# A nanobody against an XRE family regulator

A tyrosine on a loop is the landmark of this site on the target, an XRE family transcriptional regulator from Hyphomicrobiales. The site also takes in a neighbouring helix and several lysines and arginines.

Target sequence: MTILESDDAIKVYKDRLSNLIDMRPSGTRQRLADALGKHRSFVTQMLSASYATPVPARHLPTIFSVCHFNAQERQSFLEAYRRAHPEKATDIPAGKSTRSINLLVHDLGDKRKNEKFDEALAEFARKMSALCGDDE

Starting nanobody: EVQLVESGGGLVQAGGSLRLSCAASGFTVSEYNMTWYRQAPGKEREWVAAIDDDGYIEYADSVKGRFTISRDNSKNTVYLQMNSLKPEDTAVYYCNVFVDVDPSTVRPYWGQGTQVTVSS

Backbone model:
């Protein structure tokens, strides 16, 4: 049973990936195959949710570039990809996604104190991102 | 004509080893992403291992460290060496490939499968 759950997570991100690519003009799959140096069969298998062969993380930058994914599309796909392949999340080259959170903090009454607090909080966030990114 | 023929299955006790072969014809194995799947009775087919045209290899978590995929290009054959076998590995094992059959058409091909039974 648990093996099927792992394959389901791959199915989810493959469905998302194929939907995103299919929103592009006709011929996009062939251009992707050419850019990867692969047969069209490689791309077809890679995008088929019925086939649980993982999408290699090393190809993601080419997929994003050739298919012109914007930042929101990349983030949407990567959320699903990381669920299926937490060990591959550190292999994705370049430009980790960022997000904003709203946080209510006390006004310390002094601009320099507030700036020191903000800087310390930013450094803490960087350290926590590193720790959470290395889990799994 | 594309064909895949698996062989090497059988009955083996837990802890034992088997080597499966997938003999291919109608295409060159080194040009394609060759994959192994398995299917236990009443379960969905699950991916096991793959070797692509660049020689990159991937394994399912359940078999890492125990199974080794390889190929012999001179024999146009892909192998799955299965060590430290467990009863949970009992399944029909299939090789699979997607092949460009004409300029506009890609098709998946499956072998007939070979039965692996691991007794406790």
């Amino acid at each position: 049973m648990t093996i099927l759950e792992s394959d389901d997570a791959i199915k989810v991100y493959k469905d998302r990936l194929s939907n995103l690519i299919d929103m592009r003009p006709s011929g996009t799959r062939q251009r992707l195959a050419d850019a990867l140096g692969k047969h069209r069969s490689f791309v077809t298998q890679m995008l088929s949710a019925s086939y649980a062969t993982p999408v290699p993380a090393r190809h993601l930058p080419t997929i994003f570039s050739v298919c012109h994914f914007n930042a929101q599309e990349r983030q949407s796909f990567l959320e699903a990809y990381r669920r299926a392949h937490p060990e591959k999340a550190t292999d994705i080259p370049a430009g980790k996604s960022t997000r904003s959170i709203n946080l209510l903090v006390h006004d310390l009454g002094d601009k320099r104190k507030n700036e020191k607090f903000d800087e310390a909080l930013a450094e803490f966030a960087r350290k926590m991102s590193a720790l959470c990114g290395d889990d799994e | 004509e594309v064909q895949l023929v698996e062989s090497g299955g059988g009955l083996v006790q837990a802890g034992g080893s088997l080597r499966l072969s997938c003999a291919a014809s109608g295409f060159t194995v080194s040009e394609y992403n060759m994959t192994w799947y398995r299917q236990a009775p009443g379960k969905e087919r699950e991916w096991v291992a793959a070797i692509d045209d660049d020689g990159y290899i991937e394994y399912a978590d359940s078999v890492k460290g125990r199974f080794t995929i390889s190929r012999d290009n001179s024999k146009n054959t892909v192998y799955l060496q299965m060590n430290s076998l467990k009863p949970e590995d009992t399944a029909v094992y299939y090789c699979n490939v997607f092949v460009d059959v004409d300029p506009s058409t890609v098709r998946p091909y499956w072998g007939q499968g070979t039965q692996v039974t691991v007794s406790s």

All structures and binding effects here are computed predictions, not experimental findings. Numbering is sequential along each chain and follows no antibody scheme.

That tyrosine, target Y51, meets the binder's CDR3 and framework W110. CDR1 and CDR3 cover the target helix around S41 and Q45, while an acidic CDR2 faces target K38, R58 and K88. A script picks the changes, and each design is built on and compared with the best so far, the incumbent.

## The CDR3 loop and the CDR2 tyrosine

For binding to the target, P108A in CDR3 is predicted to be inconsequential. Alanine rests against target Y51 as proline does, so the proline ring seems dispensable. The starting design remains the incumbent.

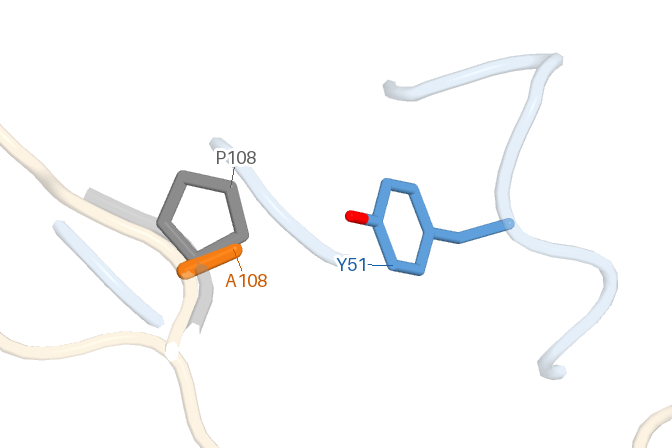
P108A beside target Y51, with the old side chain in gray, the new one in orange and the target in blue. In every panel, a dashed line is a polar contact in that particular model; the description keeps to bonds found in a majority of the models.

Against the incumbent, Y56P in CDR2 is predicted to bind far worse. The tyrosine lies against target R58, whereas the proline variant cannot be placed reliably on the target. Proline removes the aromatic face and may also distort the backbone.

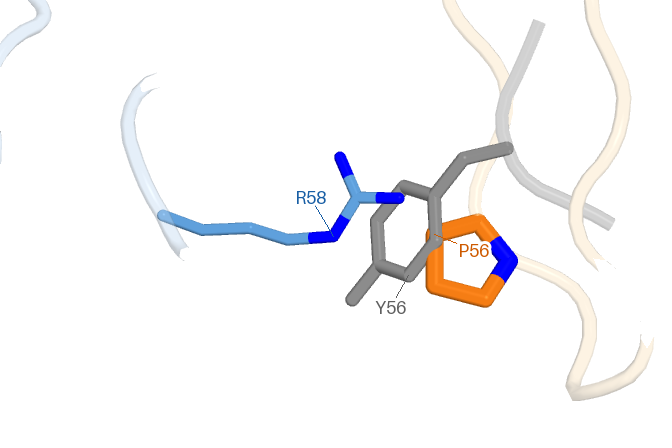
Y56P with target R58.

The computed consequence of S104N in CDR3 is no real difference in complex formation. Serine and asparagine both merely graze target R40, so there is probably little to gain or lose.

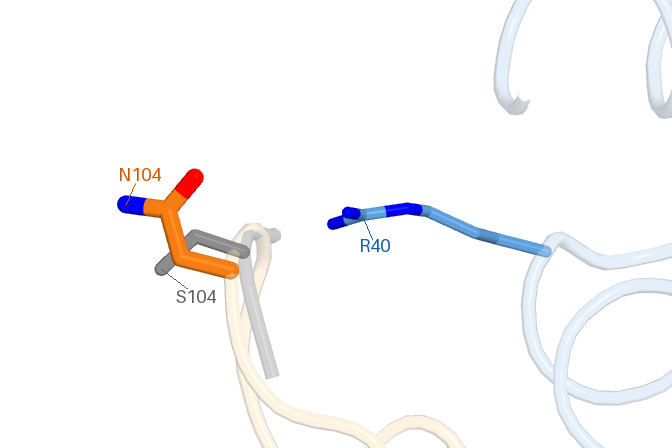
S104N with target R40.

When Y56M and the CDR3 change V99I are applied, binding is expected to weaken. Methionine still lies against target R58, and binder residue 99 still only brushes target S41. Elsewhere, hydrogen bonds vanish from binder Y37 to the target A52 backbone and from binder W110 to target Y51. The nanobody may be sitting differently, and either change could be responsible.

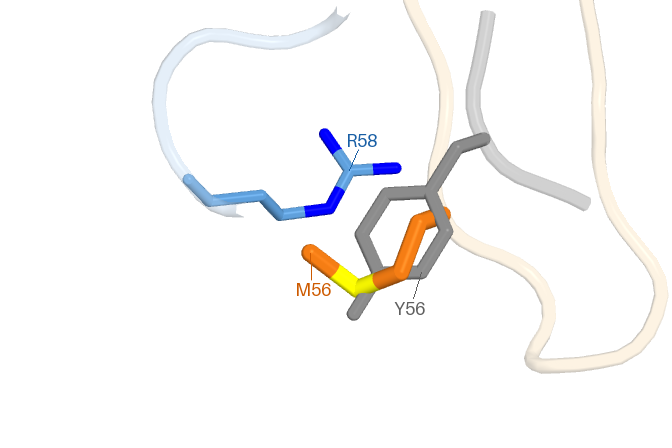
Y56M with target R58.

The predicted affinity with N96Y and F98N, both in CDR3, shows a steep decline from the incumbent. Binder F98 normally spans target S41, T44, Q45 and Y51, while binder N96 only skims the last two. With both replaced, no dependable complex emerges. Losing the central ring is a plausible cause, though crowding by the new tyrosine could contribute.

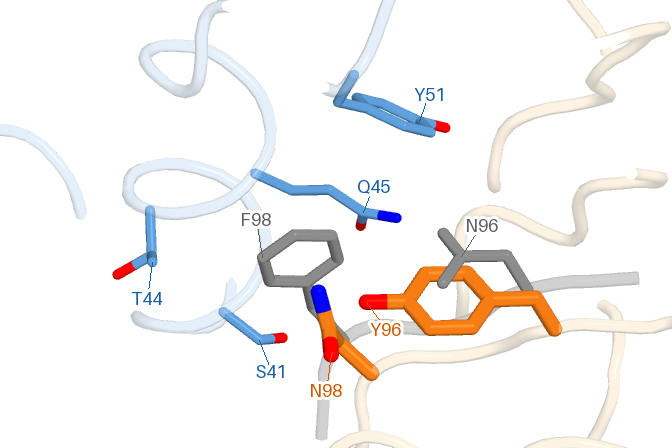
F98N and N96Y with target S41, T44, Q45 and Y51.

## The end of CDR2

With E58D, the modelled interaction is reinforced. Either acid forms a salt bridge with target K88, so the contacts do not explain the gain, although a shorter side chain may give up less freedom in pairing. This design becomes the incumbent.

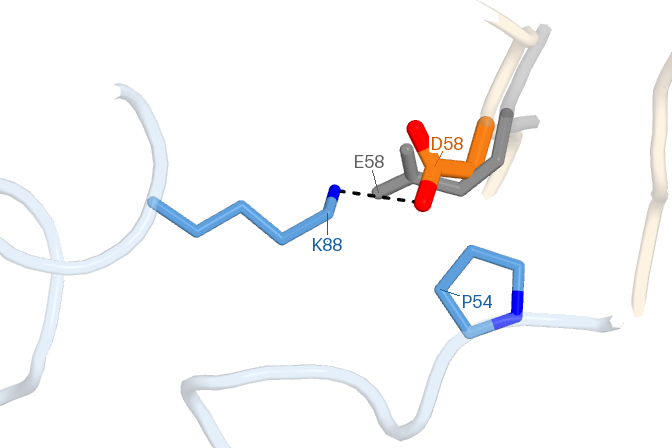
E58D with target P54 and K88.

## The target helix and its adjoining loop

F98Y is predicted to be very harmful to binding. Tyrosine still touches target T44, Q45 and Y51 but loses the packing and backbone hydrogen bond with target S41, and binder P108 comes away from target Y51. The site apparently cannot take an added hydroxyl without displacing the loop.

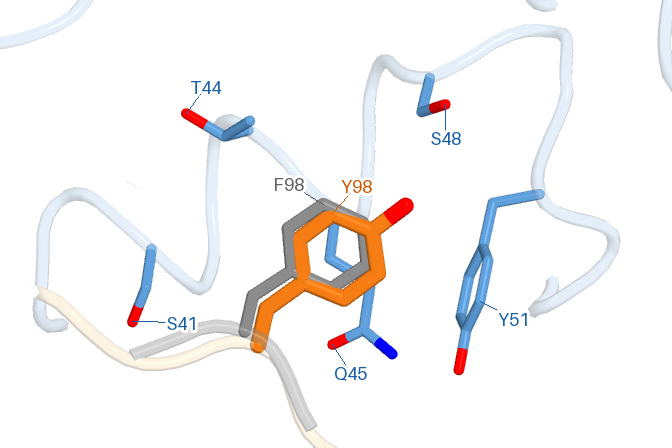
F98Y with target S41, T44, Q45, S48 and Y51.

Compared with the incumbent, N33W in CDR1 with V106I in CDR3 gives better predicted binding. The asparagine touches target F42 and Q45, hydrogen bonding to the latter. Tryptophan keeps both neighbours, has a backbone hydrogen bond with Q45, and extends to target M46, T53 and P56. Isoleucine meets target R40, S41 and T44 just as valine does. The indole's coverage of a largely nonpolar patch is the likelier explanation, but the changes are not separated here. Both are carried forward.

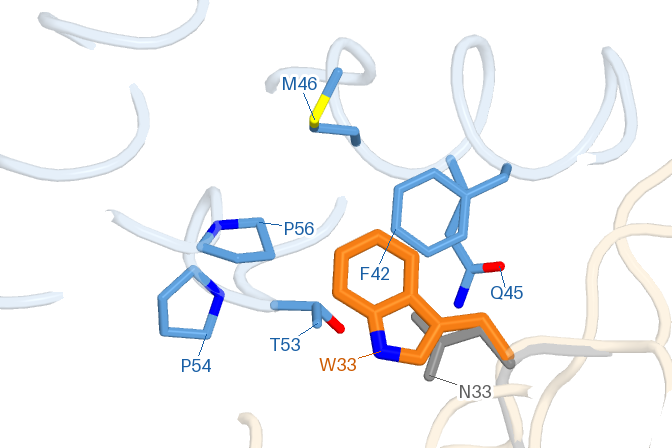
N33W with target F42, Q45, M46, T53, P54 and P56.

For W33E with V99A, the expected consequence is a large loss of binding. Glutamate retains target F42 and a hydrogen bond to Q45 but abandons the rest of the patch. Alanine, like valine, hardly reaches target S41. Binder D100 loses its hold on that serine, while binder Y32 moves against it. Putting a charge on a nonpolar surface probably hurts, though V99A may share the blame.

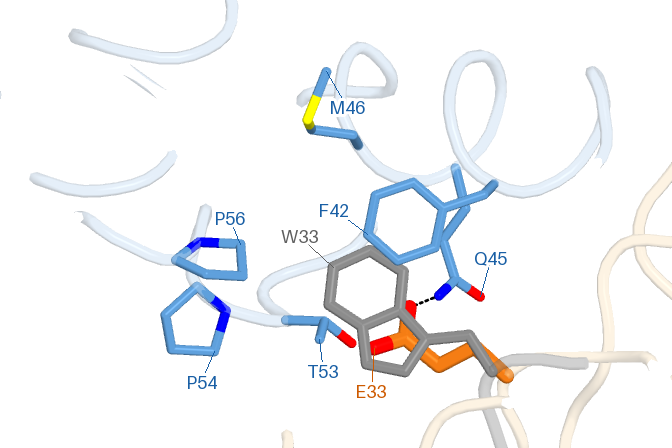
W33E with target F42, Q45, M46, T53, P54 and P56.

Once F98D and I106T are applied, the modelled association weakens sharply. Aspartate gains a hydrogen bond to target Y51 but stops packing against target S41 and T44, and threonine keeps only S41. Binder Y37, D100 and W110 also lose interactions, although binder D52 now touches target F42. Together, the smaller polar side chains seem to leave the helix poorly covered.

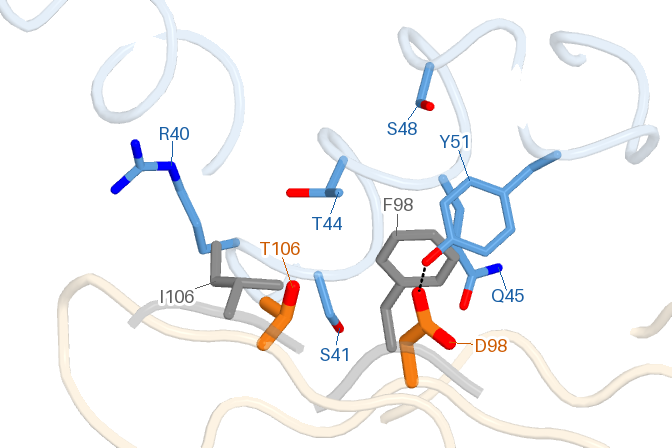
F98D and I106T with target R40, S41, T44, Q45, S48 and Y51.

## The basic patch facing CDR2

Predicted affinity for D52K falls far below the incumbent's. The aspartate forms salt bridges with target K38 and R58, and with lysine no convincing bound arrangement is found. A positive charge between two others is presumably repelled.

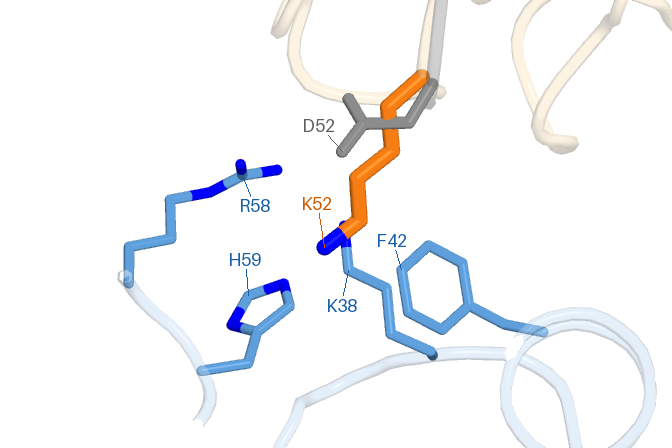
D52K laid onto the earlier design's pose, with target K38, F42, R58 and H59.

With D54R, the computed interaction is essentially undisturbed. A salt bridge to target K38 gives way to a close pair of like charges, so the contacts alone would suggest a penalty. Perhaps this position is exposed enough for water to screen the charges. The change is not kept.

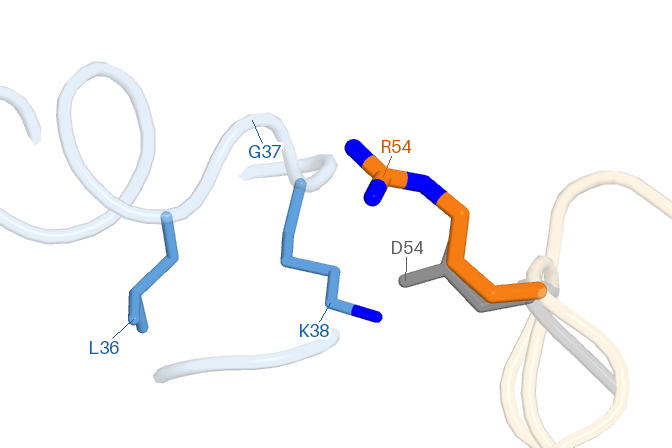
D54R with target L36, G37 and K38.

For binding, D52E is predicted to be beneficial. Glutamate keeps the bridges to target K38 and R58, and its extra reach appears to let it lie against target F42 and hydrogen bond to target H59. Binder E31 gains a hydrogen bond to target H39, and binder P103 a backbone one to target R40, while binder D54 lets go of target K38. This is the new incumbent.

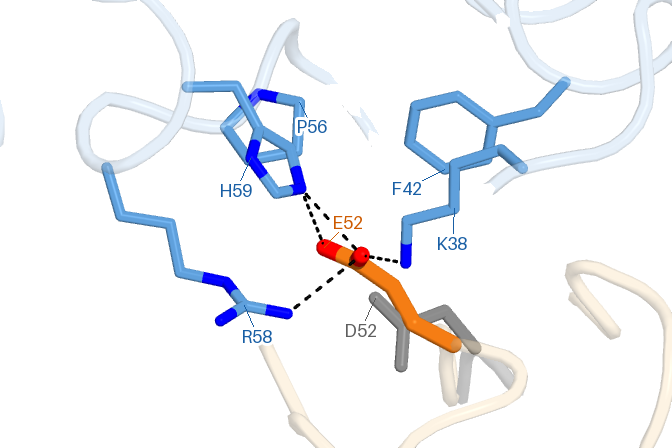
D52E with target K38, F42, P56, R58 and H59.

## CDR1 and the surrounding rim

Set against that incumbent, W33M is worse in predicted binding. Methionine reaches target F42, Q45 and T53, but misses M46 and P56 and lacks the backbone hydrogen bond to Q45. Binder E31 releases target H39, while binder D54 regains target K38. Hydrophobicity alone seems a poor substitute for the indole's breadth.

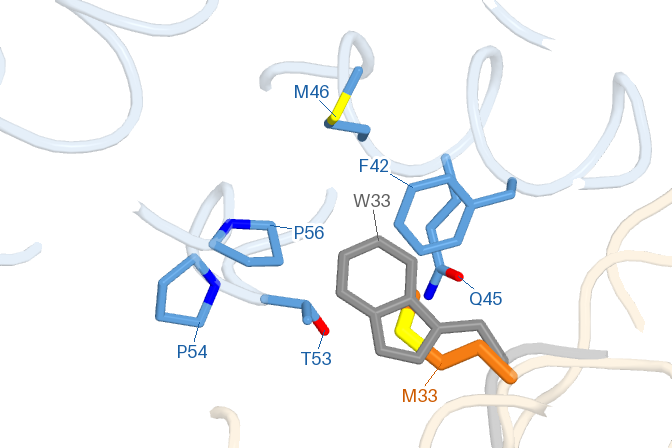
W33M with target F42, Q45, M46, T53, P54 and P56.

N96V with V99T makes no appreciable difference to modelled complex formation. Binder residue 96 eases away from target Y51 as binder Y37 settles against it, and residue 99 stays marginal. Binder D100 trades its hydrogen bonds with target S41 for one with target H39, and binder P103 loses its bond to target R40. The gains may offset the losses, and the incumbent stays.

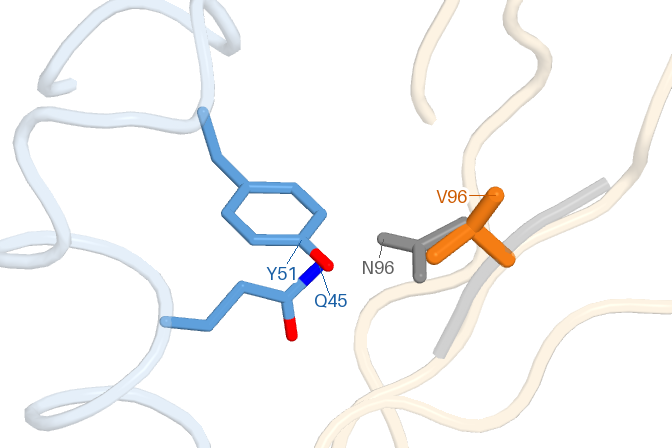
N96V with target Q45 and Y51.

When E31G in CDR1 and D53Y in CDR2 are applied, binding is expected to weaken. Glycine loses the hydrogen bond to target H39, and tyrosine leans on target K38 without the aspartate's salt bridge. Binder D54 picks up that lysine, but binder D100 parts from target S41. The lost polar pairings probably matter, though neither change is tested alone.

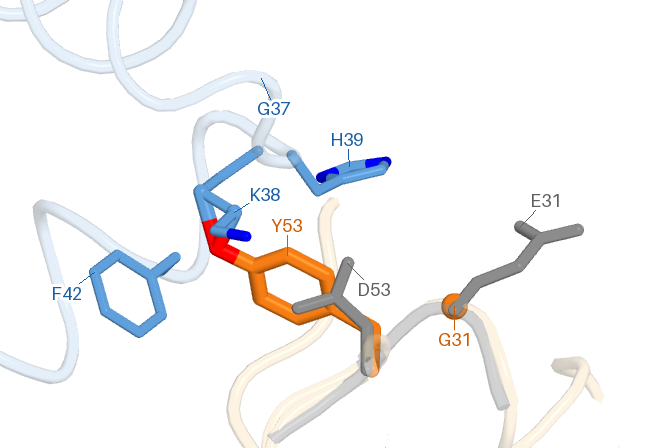
D53Y and E31G with target G37, K38, H39 and F42.

Predicted affinity for Y56F with the CDR3 change P103L shows no real departure from the incumbent. Phenylalanine lies against target R58 as tyrosine does, suggesting that the ring matters more than the hydroxyl. Leucine loses the backbone hydrogen bond to target R40 and finds no lasting contact. Neither change is kept.

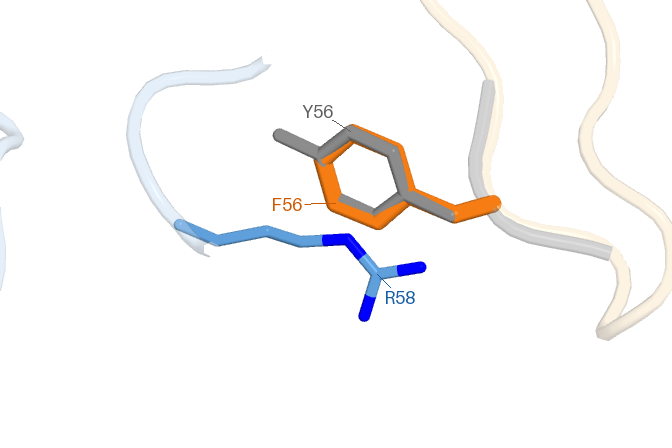
Y56F with target R58.

## The whole interface

The best design carries N33W, D52E, E58D and V106I. It is predicted to bind far better than the starting nanobody, with a confidently modelled interface.

Final sequence: EVQLVESGGGLVQAGGSLRLSCAASGFTVSEYWMTWYRQAPGKEREWVAAIEDDGYIDYADSVKGRFTISRDNSKNTVYLQMNSLKPEDTAVYYCNVFVDVDPSTIRPYWGQGTQVTVSS

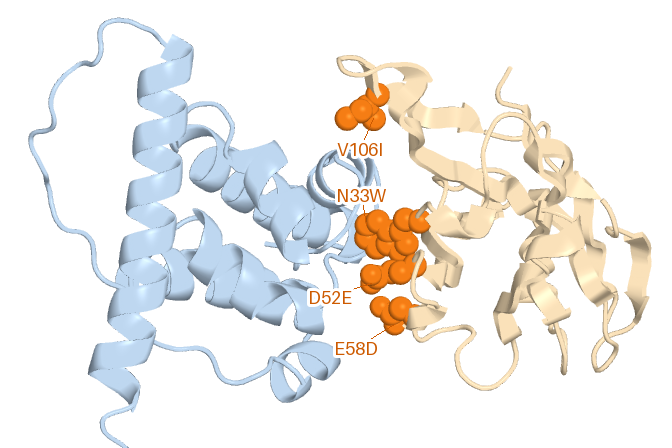
The final complex, with the target in pale blue, the binder in pale orange and the side chains that differ from the start as orange spheres.

The predictions favor aromatic anchors on the target helix: tryptophan at binder position 33, across target F42, M46 and P56, and phenylalanine at binder position 98, between target S41 and Y51. Binder I106 adds aliphatic cover, and framework Y37, W47 and W110, never varied here, hold the target loop from Y51 to P54.

Opposite the target's basic residues, they favor acids of a particular length, glutamate at binder position 52 and aspartate at 58. Paired changes suggest, less firmly, keeping an aromatic ring at binder position 56 and the acids at 31 and 53. Binder positions 54, 103, 104 and 108 tolerate the substitutions tried.

The predictions argue against lysine at binder position 52, proline at 56, smaller or charged replacements for the tryptophan at 33, and polar groups at 98, where even an added hydroxyl is costly.